The target was a CdiI immunity protein domain-containing protein from an unclassified Amycolatopsis, and the sequence used may represent just one domain of it. The binding site was mostly helical, with adjoining loops, and mixed acidic, basic and nonpolar side chains.

Target sequence: MPMSRHFEDFLTAYCAAEEDLTDTAKILRQHPDSELAQRVRAEIDTVISDRLLTLDDARRLMSRTFRTPAEAAEWLAARRVEWFGP

Starting antibody Fv: VH: EVKLVESGGGLGQPGGSLRLSCATSGFKNKRAPMNWARQPPGKALEWLGFIRHKNLGGTTEYSASVKGRFTISRDNSQGILYLQMNTLRAEDSATYYCARDFFGPLAYWGQGTSVTVSS VL: DVLMTQTPLSLPVSLGDQASISCRFSQSVLDSNGNNFVEWYLQKSGQSPKLLIYKVPPGDSGVPDRFSGSGSGTDFTLKISRVEAEDLGVYYCFQDLHVPYTFGGGTKLEIK

Backbone model:
Amino acid sequence: MPMSRHFEDFLTAYCAAEEDLTDTAKILRQHPDSELAQRVRAEIDTVISDRLLTLDDARRLMSRTFRTPAEAAEWLAARRVEWFGP
Amino acid sequence: EVKLVESGGGLGQPGGSLRLSCATSGFKNKRAPMNWARQPPGKALEWLGFIRHKNLGGTTEYSASVKGRFTISRDNSQGILYLQMNTLRAEDSATYYCARDFFGPLAYWGQGTSVTVSS
Amino acid sequence: DVLMTQTPLSLPVSLGDQASISCRFSQSVLDSNGNNFVEWYLQKSGQSPKLLIYKVPPGDSGVPDRFSGSGSGTDFTLKISRVEAEDLGVYYCFQDLHVPYTFGGGTKLEIK
């Protein structure tokens, strides 16, 4: 299953290389019951475990370059911990 | 501090055209999808469409009521959203709003701009 | 397109009453990740719609605890346990899973 359009829009709007990811983390931690936070939390585990963030999507959506799909998933897993805790 | 301001409303003629603008400011993220909605006087809200960021292909979707007649476009350098309204009809008379997400879908709305299409 | 029935269209109340607003969709708005893509908006007279956000962090604006949402899939309810004057206006449900997105027809919460 590909990433949802909502998750792609989240990556583009909040996680692009030119964005300040500390601001993204603040928004998600300060508004944990928001629709944004709930949707990201619910989908992110599947995106990580199923390696749905491809190298092409990382570059296209976020302007980020990874060497392998595992690197992209590891990057996203680190963000998940930062945003939502272990 | 975050702000959306619609403009360009006014009186239109059936079969004519109008172009609405929505200026955005104060948003940290600049890549969120942008939406148009409308509300005819005394009637329910109606979602009209969205446009996604260019990195997602600049893709648009429309409600059936306006598909083929209205076009959403976006000037990312100026942070301006547009609604090109062609083939105007009397039922297009409404207050038009732009909206975008922040903590949820359509979390921020402008104050609206009025369009009246004379019959 | 997802069809949506919002009931009632008009809900006259006395202050302090419980109010209940229902929204039913022709298709499920529950996605495979367990999210229901339904939101509620309140539009007060002369104003733009406002997204209702529950249980926000301290120091932020949010909806009072007397608002609660429930439901899953196709049937959803917004309840107000004790209506106050600032709760009056038109409530809309909205779905954003299926394109085109759709608003309900609205429920006017008004004094008897």

The prefixes H: and L: mark the antibody's heavy and light chains, and residues without a prefix belong to the target. Numbering runs sequentially along each chain and follows no antibody scheme. All structures, and all verdicts on whether binding rose, fell or held steady, came from computation rather than measurement. Each variant was built on and compared with the best design so far, called the reference, which was initially the starting Fv.

## Variant 1: H:30 and H:56

The substitutions were H:Lys30 to Asn in CDR-H1 and H:Leu56 to Val in CDR-H2. The lysine had grazed Glu19, while the leucine had rested against Glu8, Asp9, Thr12 and Leu61.

Predicted binding was stronger, and this variant became the reference. H:Asn30 had no stable contact, but neighbouring H:Asn29 gained a hydrogen bond to Glu19. The shorter valine kept the contact with Glu8. The new bond may have helped, although neither substitution could be credited alone.

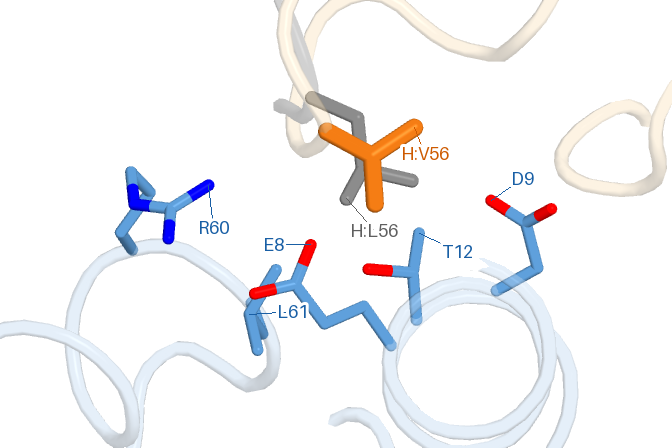
H:Leu56 to Val beside Glu8, Asp9, Thr12, Arg60 and Leu61, with the old side chain in gray, the new one in orange and target residues in blue. Here and below, any dashes link polar atoms that lie close in one sampled model; the text counts only contacts that most of the models share.

## Variant 2: H:102 and H:105

CDR-H3 received H:Phe102 to Asp and H:Pro105 to Met. The phenylalanine had touched Tyr14 and Ile27, with a backbone hydrogen bond to Tyr14, and the proline had lain against Glu35 and Arg39.

The modelled interface improved, and both substitutions were carried forward. The aspartate hydrogen-bonded to Tyr14, and both new side chains reached Leu36. Between them, H:Phe103 left Ile27 and His31 for His6 and Phe7. The benefit plausibly came from this reseating of the loop as a whole.

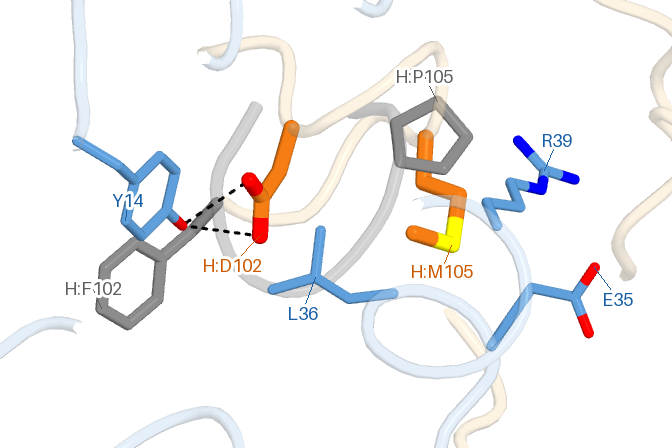
H:Phe102 to Asp and H:Pro105 to Met near Tyr14, Glu35, Leu36 and Arg39, with the old binder laid onto the new pose.

## Variant 3: H:33 and H:52

This variant combined H:Pro33 to Phe with H:Arg52 to Tyr. The proline of CDR-H1 had sat against Asp9. The arginine of CDR-H2 had touched Arg5 and formed salt bridges with Glu8 and Asp9.

The pair was predicted to diminish binding sharply and was discarded. No reliable binding arrangement emerged, so the new contacts were unknown. Tyrosine lacks the charge to complement Glu8 and Asp9, and phenylalanine may have crowded the same patch.

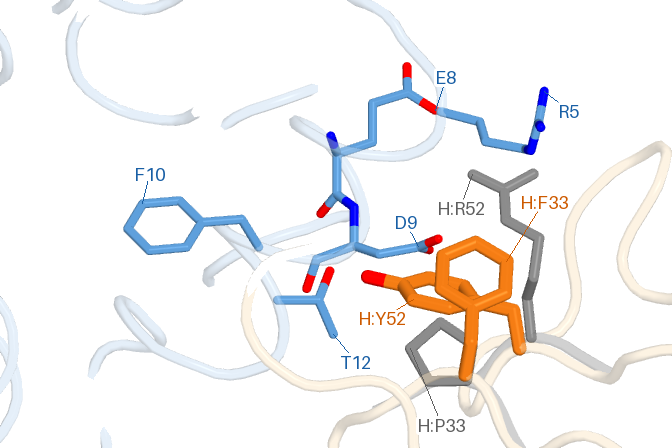
H:Arg52 to Tyr and H:Pro33 to Phe, laid onto the earlier design's pose, near Arg5, Glu8, Asp9, Phe10 and Thr12.

## Variant 4: L:35 and L:57

The light chain took L:Asn35 to Ile in CDR-L1 and L:Pro57 to Leu in CDR-L2. The asparagine had leaned on Arg39 and hydrogen-bonded to its backbone, and the proline had touched His31.

Predicted binding was essentially unchanged, so the reference stayed. Isoleucine gave up the hydrogen bond but lay against Arg39 and Ala42, while leucine found no lasting partner. The lost contacts were apparently minor or compensated.

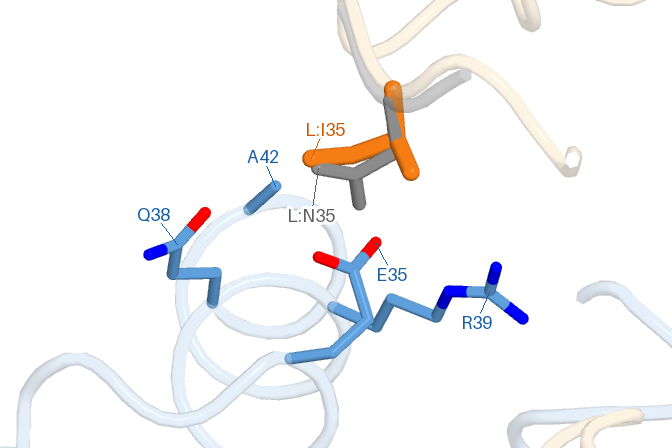
L:Asn35 to Ile beside Glu35, Gln38, Arg39 and Ala42.

## Variant 5: H:101 and L:96

Here H:Asp101 to Glu in CDR-H3 accompanied L:Asp96 to Ser in CDR-L3. The heavy-chain aspartate had no persistent target contact. The light-chain one had a salt bridge with Arg39 and a backbone hydrogen bond to His6.

By the model, this variant was more likely to bind, and it became the reference. H:Glu101 only brushed His6. L:Ser96 lost the salt bridge, but its backbone now bonded to Arg5 as well as His6. A small neutral residue may have let the loop settle more closely, and L:Glu39 still supplied a counter-charge for Arg39.

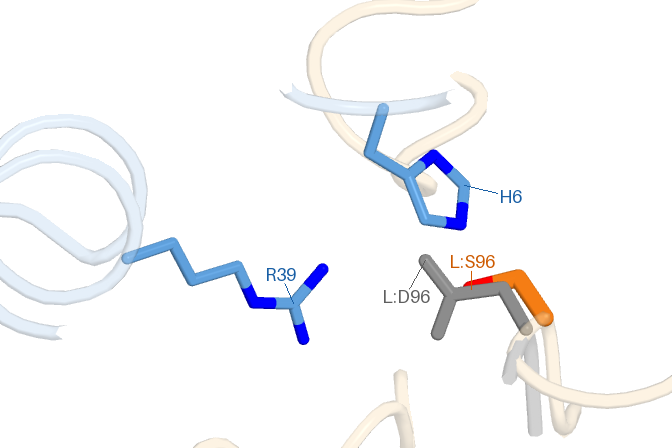
L:Asp96 to Ser beside His6 and Arg39.

## Variant 6: H:33 and L:35

H:Pro33 to Lys was paired with L:Asn35 to Trp. The proline had contacted Asp9, and the asparagine had touched Arg39 and bonded to its backbone.

The modelled interface deteriorated, and neither substitution was kept. Lysine formed a salt bridge with Asp9, and tryptophan spread across Gln38, Arg39 and Ala42. However, backbone hydrogen bonds to Arg5, Arg39 and Arg60 disappeared elsewhere. The larger side chains perhaps gained local contacts at the expense of the overall fit.

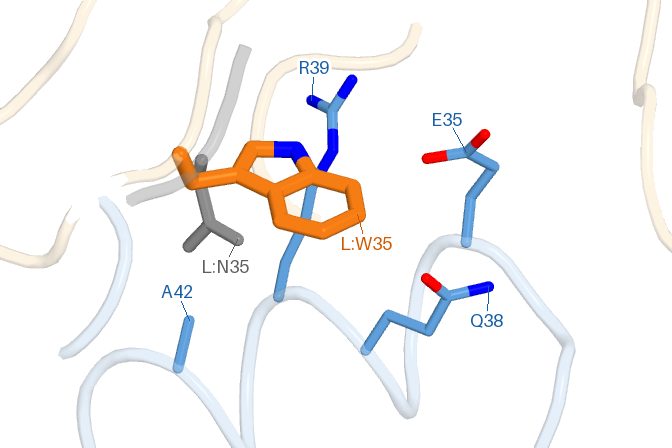
L:Asn35 to Trp beside Glu35, Gln38, Arg39 and Ala42.

## Variant 7: H:31 and H:55

The substitutions were H:Arg31 to Gly and H:Asn55 to Asp. The arginine had stretched over Thr12, Ala13 and Ala16 to form salt bridges with Glu18 and Glu19. The asparagine's backbone had bonded to Arg60.

Predicted binding was weaker, leaving the reference in place. Glycine merely skimmed Asp9, Thr12 and Ala13, and aspartate made only glancing contact with Arg60 and Leu61. Losing the arginine's reach and charge was the likelier cause, though it was not tested alone.

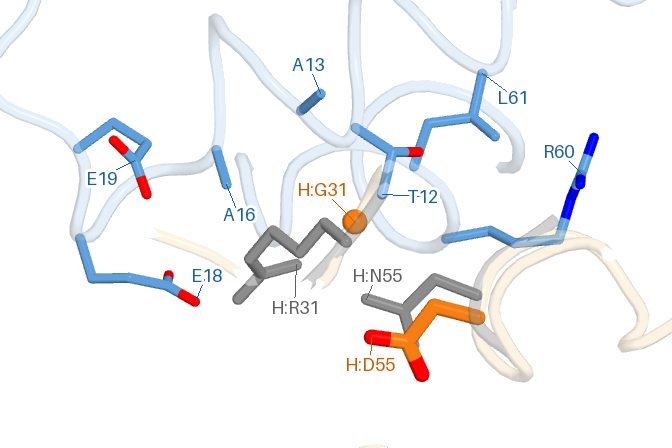
H:Arg31 to Gly and H:Asn55 to Asp with Thr12, Ala13, Ala16, Glu18, Glu19, Arg60 and Leu61.

## Variant 8: L:38 and L:96

This variant carried L:Val38 to Thr and L:Ser96 to Arg. The valine had grazed Arg39, and the serine's backbone had bonded to Arg5 and His6.

The model rated it less likely to bind, and it was set aside. Threonine made a backbone hydrogen bond to Arg39. The new arginine engaged His6 but lost the bond to Arg5 and brought positive charge close to Arg39. H:Phe103 also lost its backbone bond to Arg39. Repulsion and bulk probably outweighed the gains.

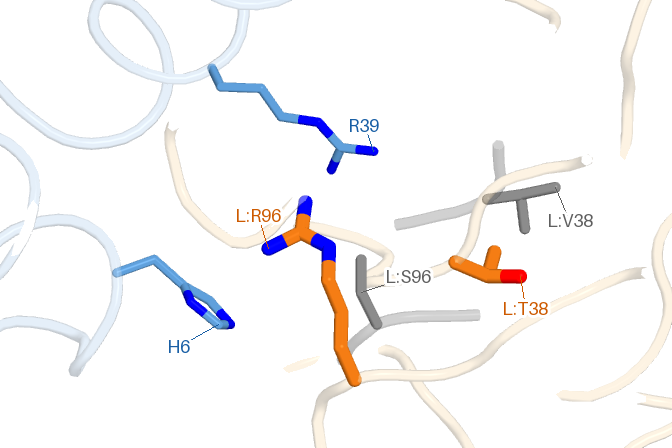
L:Ser96 to Arg and L:Val38 to Thr near His6 and Arg39.

## Variant 9: H:32 and L:36

H:Ala32 to Pro was combined with L:Asn36 to Ser. The alanine had lightly touched Ala13, and the asparagine had bonded to Arg39 through its backbone.

The modelled interface held steady, and the reference was retained. Proline sat more firmly against Ala13, although H:Arg31 lost touch with Ala16. Serine preserved the bond to Arg39, as might be expected of a contact made by the main chain.

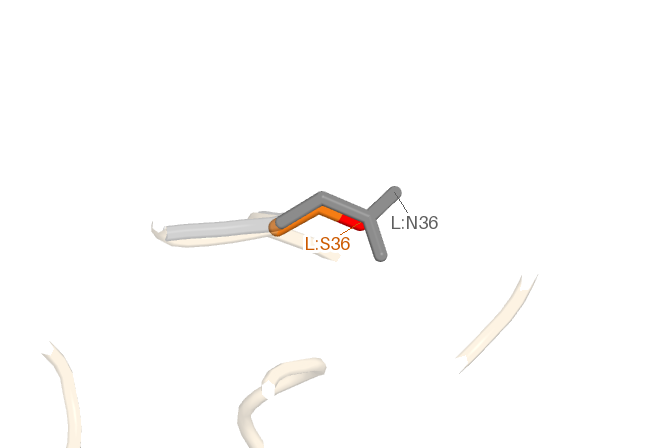
L:Asn36 to Ser, with no target residue close enough to be drawn.

## Variant 10: H:56 and L:96

Here the substitutions were H:Val56 to Gln and L:Ser96 to Trp. The valine had contacted Glu8 and Leu61, while the serine had made backbone bonds to Arg5 and His6.

Predicted binding was much weaker, and the variant was dropped. Glutamine lay against Thr12 and Leu61. Tryptophan pressed on His6 and Arg39 without the serine's backbone bonds, and CDR-H3 lost contacts with Arg39 and Leu36. As with arginine, a large residue at L:96 seemed to disturb the neighbouring loop, though the glutamine may have contributed.

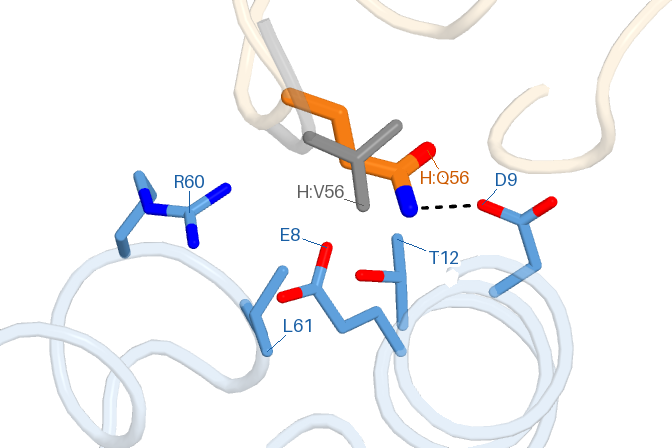
H:Val56 to Gln beside Glu8, Asp9, Thr12, Arg60 and Leu61.

## Variant 11: H:56 and L:35

H:Val56 to Asn came with L:Asn35 to Val. The original valine had touched Glu8 and Leu61, and the original asparagine had bonded to the backbone of Arg39.

By the model, this variant was about as likely to bind as the reference, which stood. H:Asn56 hydrogen-bonded to Asp9, Thr12 and the backbone of Glu8, while L:Val35 simply rested on Arg39. The new bonds brought no net gain, perhaps because polar groups must shed water to form them.

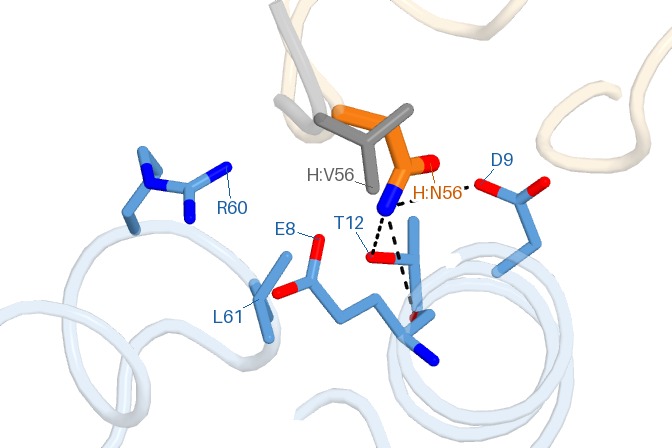
H:Val56 to Asn beside Glu8, Asp9, Thr12, Arg60 and Leu61.

## Variant 12: H:32 and L:35

H:Ala32 to Pro returned, now with L:Asn35 to Ala. The alanine had brushed Ala13, and the asparagine had held Arg39 by packing and a hydrogen bond.

Predicted binding stayed level, and nothing was adopted. Proline again met Ala13, while L:Ala35 scarcely reached Arg39 and Ala42. Together with the isoleucine and valine variants, this suggested that the hydrogen bond from L:Asn35 was dispensable.

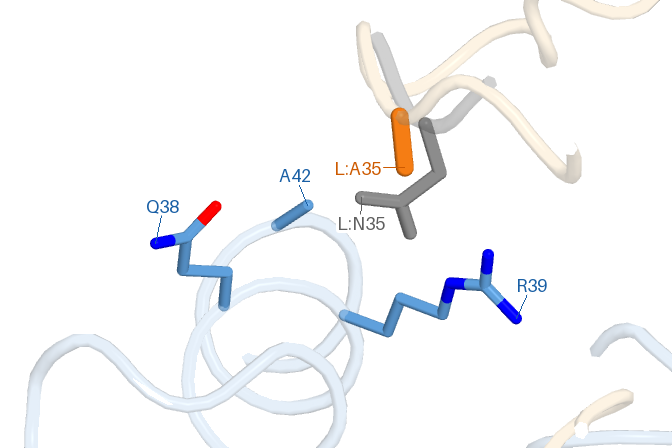
L:Asn35 to Ala beside Gln38, Arg39 and Ala42.

## Variant 13: H:52 and L:37

The substitutions were H:Arg52 to Trp and L:Phe37 to Trp. The arginine had touched Arg5 and paired with Glu8 and Asp9, and the phenylalanine had lain against His6 and Arg39.

The modelled interface deteriorated severely, so the reference remained. L:Trp37 kept the phenylalanine's partners. H:Trp52 still touched Arg5 but could form no salt bridges. This echoed the tyrosine variant and pointed to a need for positive charge at H:52, although each aromatic replacement came with another substitution.

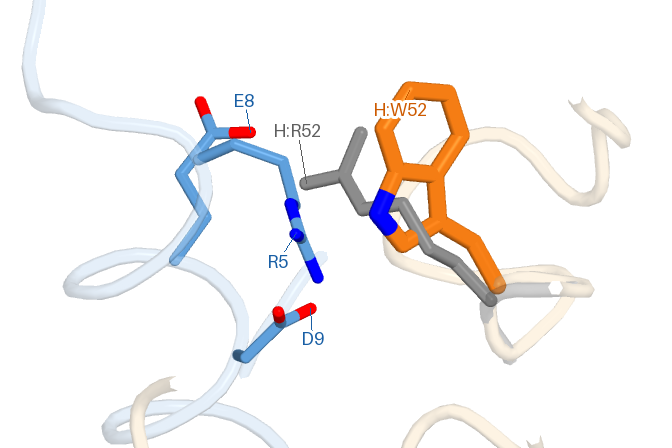
H:Arg52 to Trp beside Arg5, Glu8 and Asp9.

## Variant 14: H:55 and H:56

CDR-H2 received H:Asn55 to Pro and H:Val56 to Leu, the latter restoring the starting residue. The asparagine had made a backbone bond to Arg60, and the valine had contacted Glu8 and Leu61.

No clear change in binding was predicted, and the reference was kept. Proline only grazed Arg60, while leucine met Asp9 and Leu61. The bond to Arg60 therefore seemed expendable, and valine itself may not have driven the gain in variant 1.

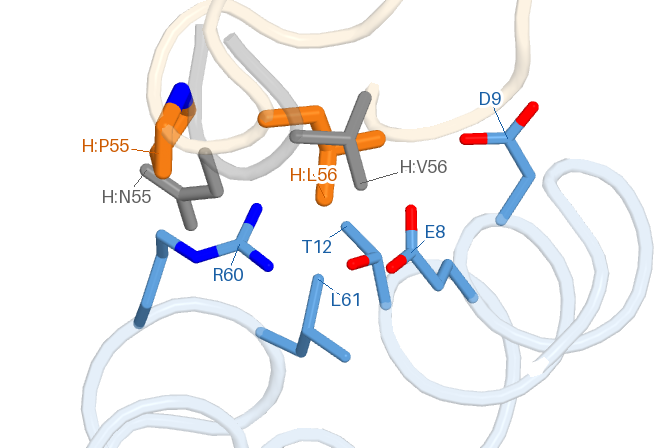
H:Val56 to Leu and H:Asn55 to Pro near Glu8, Asp9, Thr12, Arg60 and Leu61.

## Variant 15: H:104 and L:60

This variant joined H:Gly104 to Glu in CDR-H3 with L:Asp60 to Glu in CDR-L2. The glycine's backbone had bonded to His6, whereas the aspartate had no regular target partner.

These substitutions were predicted to diminish binding greatly and were not retained. L:Glu60 also stayed clear of the target. H:Glu104 touched and hydrogen-bonded to His6, but placed negative charge near Asp9, and L:Ser96 lost its own bond to His6. Crowding and repulsion at H:104 were the probable cause.

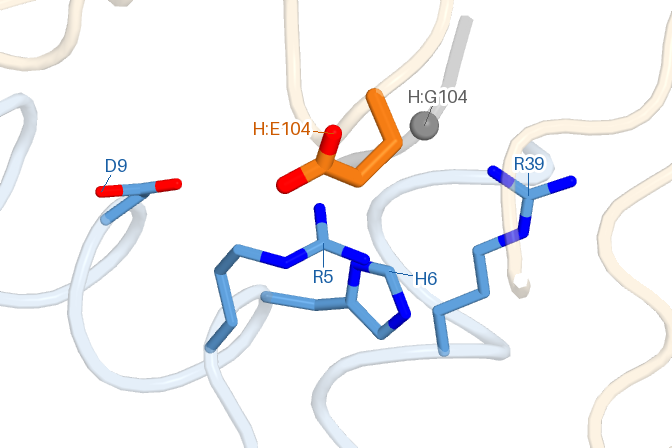
H:Gly104 to Glu beside Arg5, His6, Asp9 and Arg39.

## Variant 16: H:28 and H:102

H:Lys28 to Asp was paired with H:Asp102 to Ser. The lysine had formed a salt bridge with Asp23, and the aspartate had touched and hydrogen-bonded to Tyr14.

The variant was far less likely to bind, by the model, and was discarded. The antibody shifted on the target: H:Asp28 moved to Ile27 and His31, H:Ser102 to Glu35 and Leu36, and H:Asn29 left Ala13 and Glu19. Reversing the charge opposite Asp23 while giving up the bond to Tyr14 probably unseated this side of the interface.

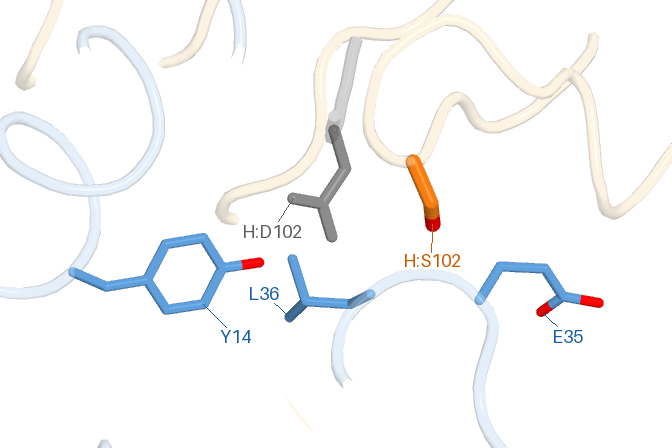
H:Asp102 to Ser near Tyr14, Glu35 and Leu36.

## What the target favored

The best design overall was variant 5, with a confidently modelled interface and far stronger predicted binding than the starting Fv. It carried H:Lys30 to Asn, H:Leu56 to Val, H:Asp101 to Glu, H:Phe102 to Asp, H:Pro105 to Met and L:Asp96 to Ser.

Final Fv: VH: EVKLVESGGGLGQPGGSLRLSCATSGFKNNRAPMNWARQPPGKALEWLGFIRHKNVGGTTEYSASVKGRFTISRDNSQGILYLQMNTLRAEDSATYYCAREDFGMLAYWGQGTSVTVSS VL: DVLMTQTPLSLPVSLGDQASISCRFSQSVLDSNGNNFVEWYLQKSGQSPKLLIYKVPPGDSGVPDRFSGSGSGTDFTLKISRVEAEDLGVYYCFQSLHVPYTFGGGTKLEIK

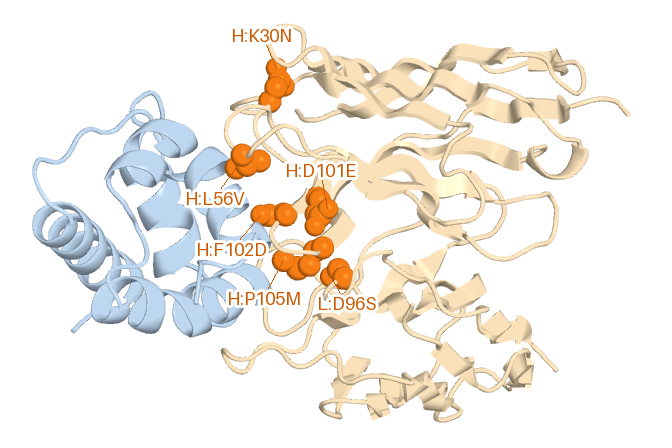
The whole final complex, with the target in pale blue, the binder in pale orange and side chains that differ from the start as orange spheres.

Because substitutions came in pairs, the lessons for single positions were inferences. The predictions favored positive side chains facing the target's acidic patches: H:Arg52 at Glu8 and Asp9, H:Arg31 at Glu18 and Glu19, and H:Lys28 at Asp23. In CDR-H3 they favored an aspartate at H:102 bonding to Tyr14 and a methionine at H:105 against Leu36. Between these, the aromatic H:Phe103, never itself varied, nestled among His6, Phe7, Phe10, Leu36, Arg39 and Val40.

Near Arg5 and His6, the predictions favored small residues that let the backbone make hydrogen bonds, namely H:Gly104 and L:Ser96. There was more latitude at H:32, H:55, H:56, L:35, L:36 and L:57, where modest replacements could leave predicted binding intact. The changes to avoid, by the model, were removing the heavy chain's interfacial positive charges, putting large side chains at H:33, H:104 or L:96, and adding negative charge beside Asp9 or positive charge beside Arg39.